# Editing a minibinder against a Beggiatoa Xcc1710-like domain

The target, from a Beggiatoa Xcc1710-like domain-containing protein: MMKLHLDGADNIYFVQAYDHDSVTIREKRYCDNLLVMPKRLEIWTATAFAALTIADFSLLTTWKPEVVLLGTADKLRFPPTEILSSLIQQGIGVEVMDRYAACRTFNILVAEGRDVAAALLFH

The starting binder, 69 residues long: SLGVMMYELIVQADEMFGGNEEKVIKFLMEKTGFTEEEIKKLYELAKKGDYESLKEMKKVLEEIMKKRQ

The site is mostly helical. The target offers nonpolar I108, L109, V110 and A111, flanked by charged R104 and E112, with F14 on a nearby loop. The binder meets it with S1, helix 1 (V4, Y7, E8, V11) and helix 4 (Y51, L54, K55, K58).

All structures here are modeled, so every effect on binding is a prediction, not a measurement. Each design edits the best one so far, which we call the template.

## 1. V4→A + D50→P

Would you expect V4→A + D50→P to improve, impair or maintain binding? Binder V4, in helix 1, rests on target T105, I108 and L109, while loop residue D50 grazes target F14.

It likely impairs binding severely. No reliable complex emerges. Alanine offers less surface and proline restricts the backbone, but we cannot separate their effects.

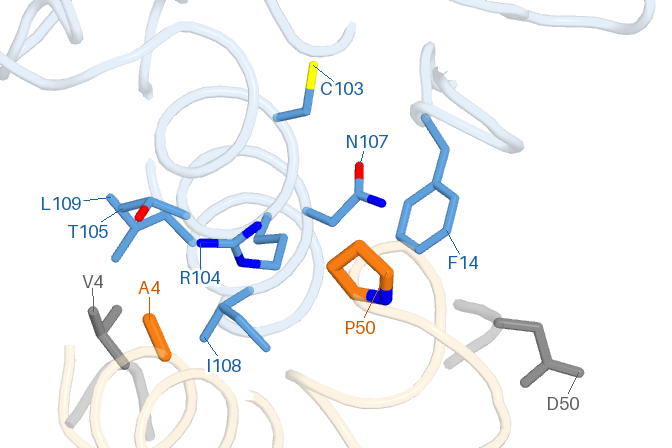
V4→A + D50→P overlaid on the template's pose near target F14, T105 and I108, with old side chains gray, new ones orange and target residues blue. Throughout, dashed lines are the polar contacts of just the one model drawn; the description keeps to bonds found in a majority of the models.

## 2. G3→I + V4→L

Does G3→I + V4→L make a weaker binder? Both enlarge helix 1, where G3 skims target I108 and E112 and V4 meets T105, I108 and L109.

Yes, it is predicted to be weaker. Its placement is uncertain; perhaps this end of the helix lies too close to the target for extra bulk.

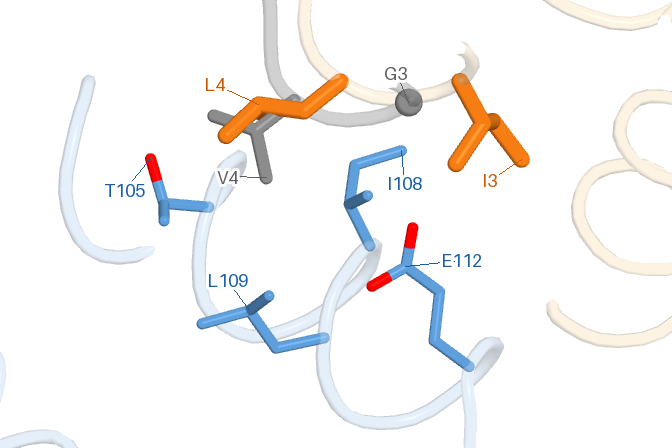
G3→I + V4→L beside target T105, I108, L109 and E112.

## 3. D50→F + Y51→R + L54→F

Does D50→F + Y51→R + L54→F undermine what the template does well? Beside D50, binder Y51 covers target A9, F14, V110 and A111, and L54 lies against F14, N107 and I108.

Yes, predicted binding suffers badly. The model finds no convincing arrangement. Arginine brings charge to a nonpolar patch, though either phenylalanine could also be responsible.

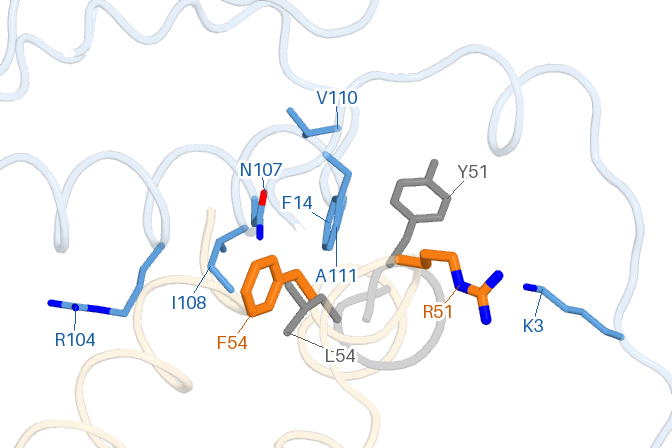
Y51→R + L54→F overlaid on the template's pose near target F14, N107, I108 and A111.

## 4. E8→Q + D50→F + Y51→W

Can you tell whether E8→Q + D50→F + Y51→W loses or gains affinity? Binder E8 forms a salt bridge with target R104, and D50 and Y51 both border target F14.

It loses a great deal of predicted affinity. No dependable pose remains. Glutamine removes the charge pairing, and two large rings may crowd target F14.

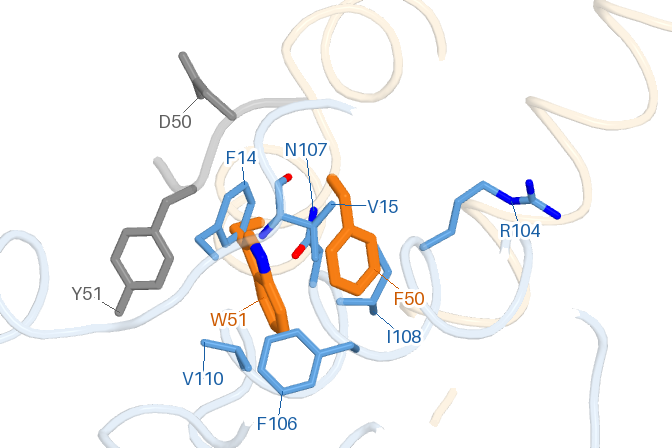
D50→F + Y51→W overlaid on the template's pose near target F14, N107 and V110.

## 5. V4→A + I25→V + E62→K

Does V4→A + I25→V + E62→K retain, exceed or fall short of the template's binding? Binder V4 sits on target T105, I108 and L109; I25 in helix 2 and E62 in helix 4 make no lasting target contact.

It exceeds it in the prediction and becomes the template. A4 only brushes target T105, I108 and E112, while V25 and K62 still make no stable contact. A smaller residue may let helix 1 settle better, but the contacts do not explain the gain. Since V4→A is tolerated here, suspicion in design 1 shifts toward the proline.

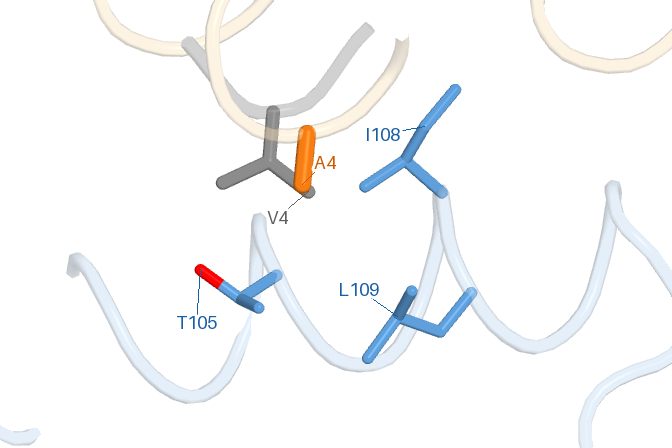
V4→A beside target T105, I108 and L109.

## 6. Y51→L + K58→V

Is binding lost with Y51→L + K58→V? Binder Y51 now spans target A9, I12, F14, V110 and A111, and K58 leans on target E112, hydrogen-bonding to its backbone.

No, predicted binding is gained, and both edits carry forward. L51 keeps target I12, F14 and A111. V58 gives up the hydrogen bond but touches I108 and E112, and binder M57 now reaches I108 too. Compact nonpolar side chains may seat helix 4 more snugly.

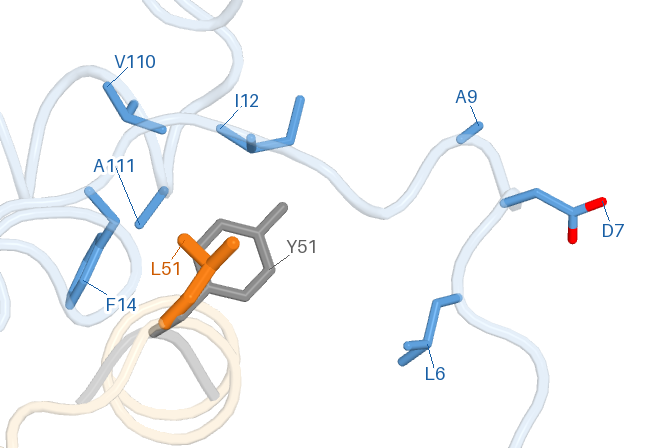
Y51→L among target A9, I12, F14, V110 and A111.

## 7. E8→Q + D50→E + L54→F

What is your estimate for E8→Q + D50→E + L54→F: improved, impaired or maintained binding? Binder E8 pairs with target R104, D50 grazes F14, and L54 touches F14, N107 and I108.

Binding is likely much impaired. Q8 trades the salt bridge for hydrogen bonds to target R104, T105 and the A101 backbone, and E50 still grazes F14. F54 loses F14, and binder V58 loses I108 as A4 gains it. The new hydrogen bonds apparently cannot offset the lost charge or shifted packing.

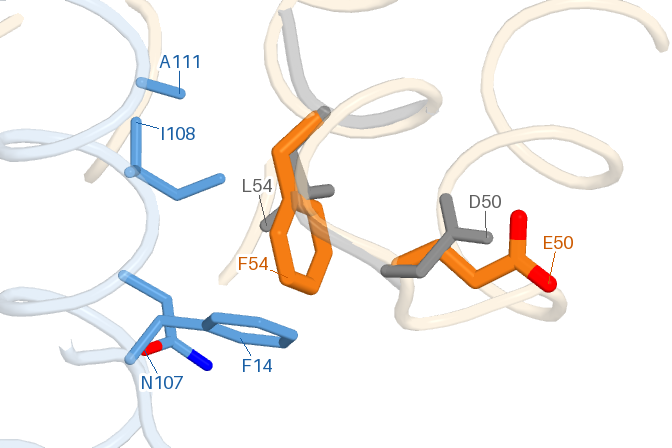
D50→E + L54→F beside target F14, N107, I108 and A111.

## 8. S1→P + K55→M

Might S1→P + K55→M weaken the binder? Terminal S1 hydrogen-bonds to target E112, and K55 in helix 4 rests on target A111.

Yes, it is modeled as far weaker. P1 merely skims target R114, while M55 keeps A111. Proline has no hydroxyl to offer E112, which is the visible loss, though removing lysine's charge may matter too.

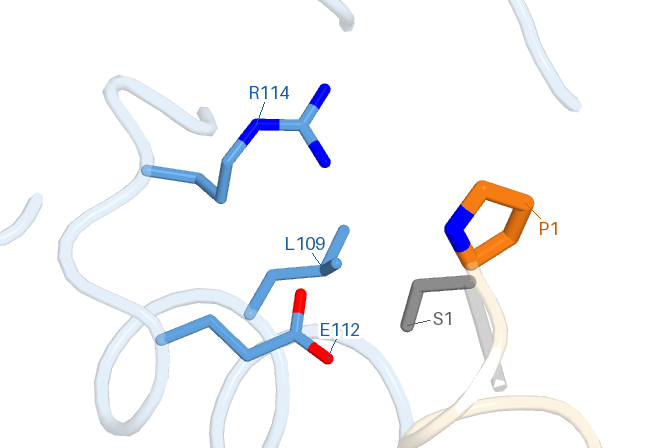
S1→P near target L109, E112 and R114.

## 9. D50→Y + L54→F

Does D50→Y + L54→F undercut the template? Binder D50 sits at the edge of target F14, and L54 fits against F14, N107 and I108.

Yes, heavily, by prediction. The binder has no trustworthy placement. A ring may be too bulky at 54, but L54→F has always come with an edit at 50, so neither is isolated.

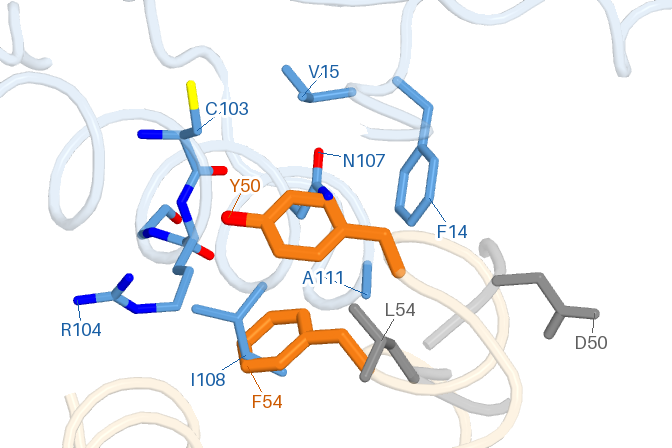
D50→Y + L54→F overlaid on the template's pose near target F14, N107 and I108.

## 10. G3→L + A4→V + L51→Y

Would you say G3→L + A4→V + L51→Y loses or gains affinity? Binder G3 and A4 lightly touch target I108 and E112, and L51 meets I12, F14 and A111.

Expected affinity drops sharply. The model cannot settle on a complex. Two edits undo parts of earlier gains, and the third adds bulk at 3, as design 2 did; crowding is a plausible cause.

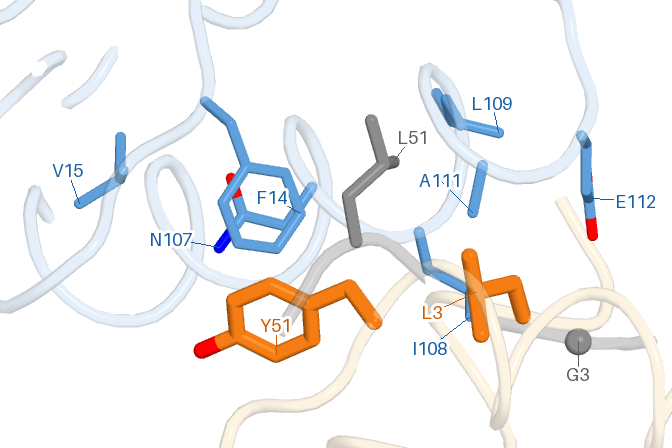
G3→L + L51→Y overlaid on the template's pose near target F14, I108, A111 and E112.

## 11. G49→A + L51→V

Will G49→A + L51→V match, exceed or fall short of the template? The binder's loop residue G49 brushes target F14, while L51 reaches I12, F14 and A111.

It falls far short in predicted binding. A49 still brushes target F14, but V51 loses I12 and A111, keeping only F14. Valine seems too short, and replacing glycine may also strain the loop.

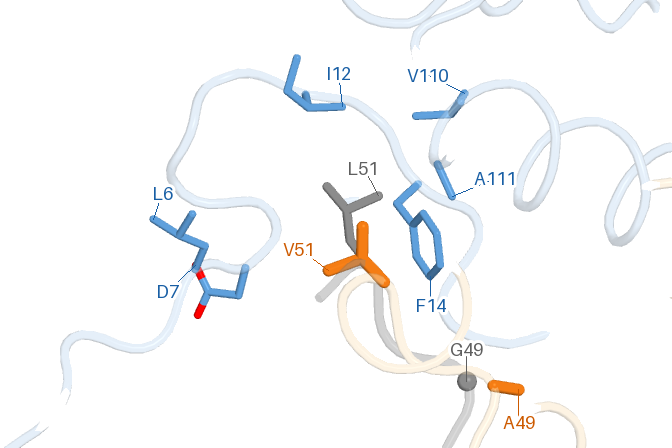
G49→A + L51→V beside target I12, F14 and A111.

## 12. E8→D + K55→Y

Is binding lost with E8→D + K55→Y? Binder E8 supplies the salt bridge to target R104, and K55 lies over A111.

Yes, computed binding declines steeply. D8 holds no lasting target contact, and Y55 leaves A111 for target L6. Aspartate keeps the charge but is one carbon shorter, so reach probably matters as well.

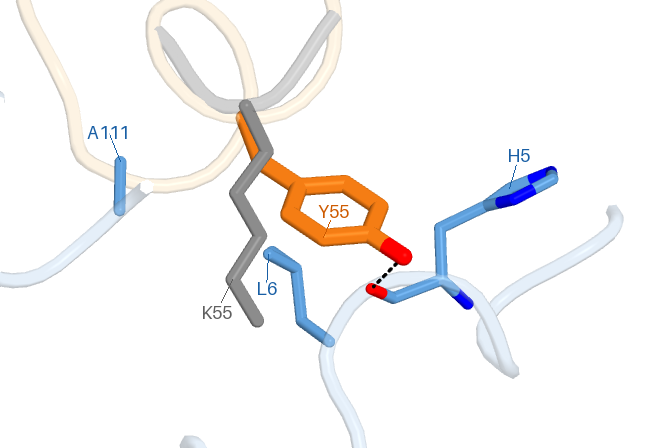
K55→Y near target H5, L6 and A111.

## 13. V11→D + L51→I + M57→I

Should V11→D + L51→I + M57→I improve, impair or maintain binding? Binder V11 leans on target R104, L51 on I12, F14 and A111, and M57 on I108.

It likely impairs binding greatly. No credible pose is found. Aspartate could in principle pair with R104, but it sacrifices nonpolar contact and favors helices poorly. The isoleucines, branching near the backbone, may also fit badly.

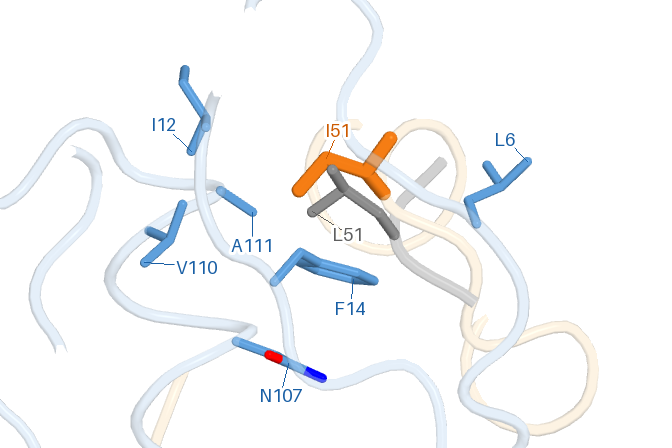
L51→I among target I12, F14, V110 and A111.

## 14. L51→W + K55→M

Do we get a weaker binder from L51→W + K55→M? Binder L51 and K55 share target A111, with L51 also touching I12 and F14.

Yes, a far weaker one is predicted. Its position on the target is unresolved. Tryptophan may overfill the space that leucine occupies, though K55→M also appeared in design 8.

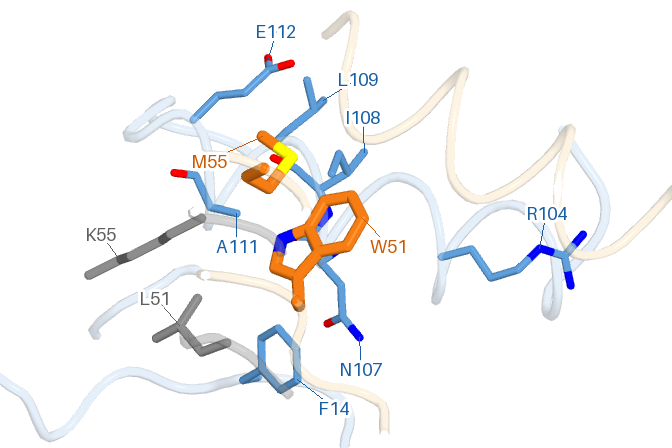
L51→W + K55→M overlaid on the template's pose near target F14, I108 and A111.

## 15. E8→R + L54→Q

Does E8→R + L54→Q undermine the template's strengths? Binder E8 pairs with target R104, and L54 covers F14, N107 and I108.

Yes, the prediction is much worse. No reliable complex forms. Arginine would face a like charge, and glutamine puts a polar group against largely nonpolar neighbors; either could suffice.

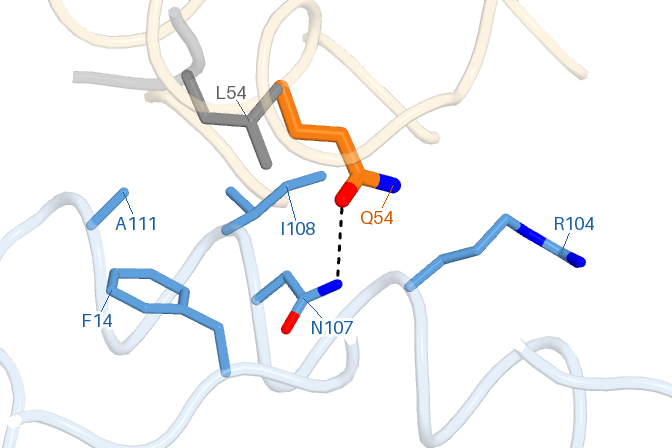
L54→Q beside target F14, N107 and I108.

## 16. Y7→F + M57→F

Can you say whether Y7→F + M57→F loses or gains affinity? Binder Y7, in helix 1, lies along target R104 and I108, and M57 meets I108 from helix 4.

It gains predicted affinity and becomes the template. F7 and F57 keep the same partners, while binder V58 lets go of I108. The contacts alone do not explain the gain; two nonpolar rings may enclose target I108 better, but neither edit is tested alone.

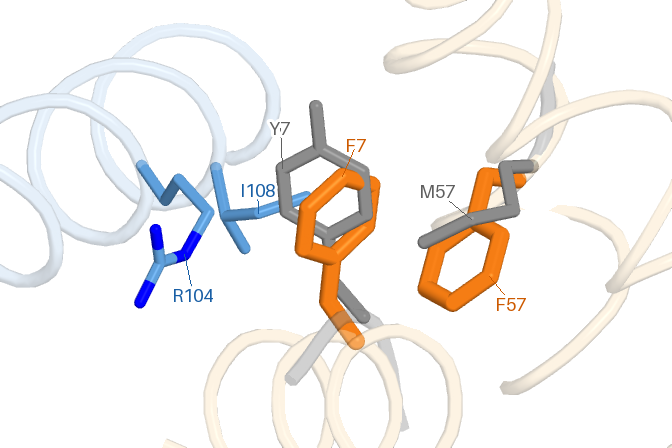
Y7→F + M57→F beside target R104 and I108.

## 17. L51→V + L54→Q + V58→L

Does L51→V + L54→Q + V58→L retain, exceed or fall short of the template's binding? Along helix 4, L51 now touches target F14 and A111, L54 touches F14, N107 and I108, and V58 touches E112.

It falls well short in the prediction. The model offers no firm placement. Shortening 51 and making 54 polar probably erode the packing around target F14, which leaves V58→L hard to judge.

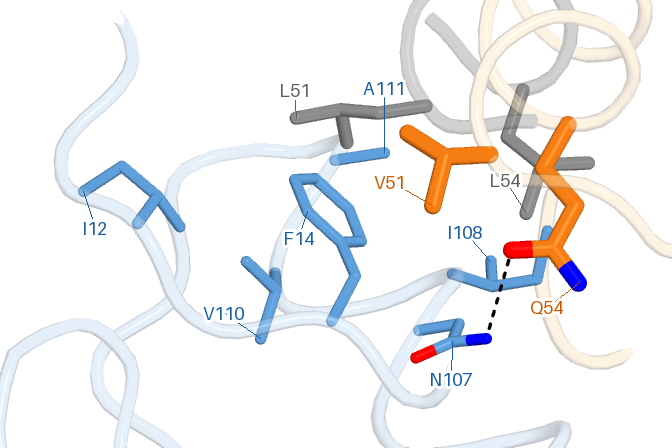
L51→V + L54→Q among target F14, N107, I108 and A111.

## What the target wants

Design 16 is the best overall, with a confidently modeled interface and predicted binding far better than the starting binder's. It carries V4→A + Y7→F + I25→V + Y51→L + M57→F + K58→V + E62→K.

Its sequence: SLGAMMFELIVQADEMFGGNEEKVVKFLMEKTGFTEEEIKKLYELAKKGDLESLKEFVKVLKEIMKKRQ

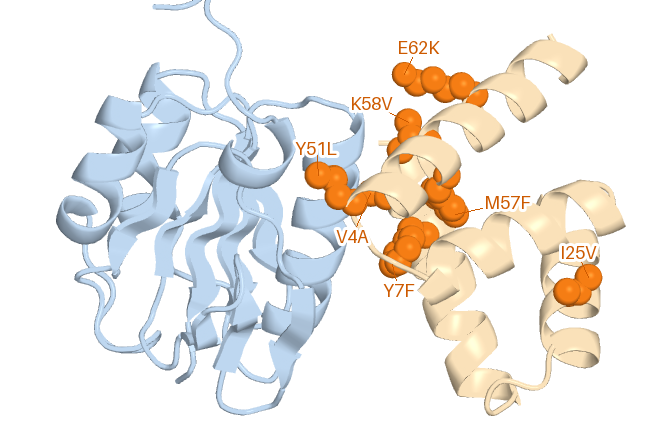
The whole final complex, with the target pale blue, the binder pale orange and side chains that differ from the start as orange spheres.

Because the edits came in groups, these preferences are inferences. The predictions favor a nonpolar core, with binder F7, L54 and F57 around target I108, and L51 and L54 against target F14. Leucine looks best at both 51 and 54, and positions 3 and 4 seem best kept small.

Around that core, they favor a full-length glutamate at binder position 8 for target R104, with V11 alongside. Binder S1 supplies a hydrogen bond to target E112, compact V58 rests against the same residue, and K55 covers target A111.

They disfavor designs that add bulk at binder positions 3 and 4, shorten or charge 51, put a ring at 51 or 54, make 54 polar, or break the salt bridge. The loop's G49 and D50 are also best left alone: despite their light contact with the target, every design altering either is predicted to bind far worse.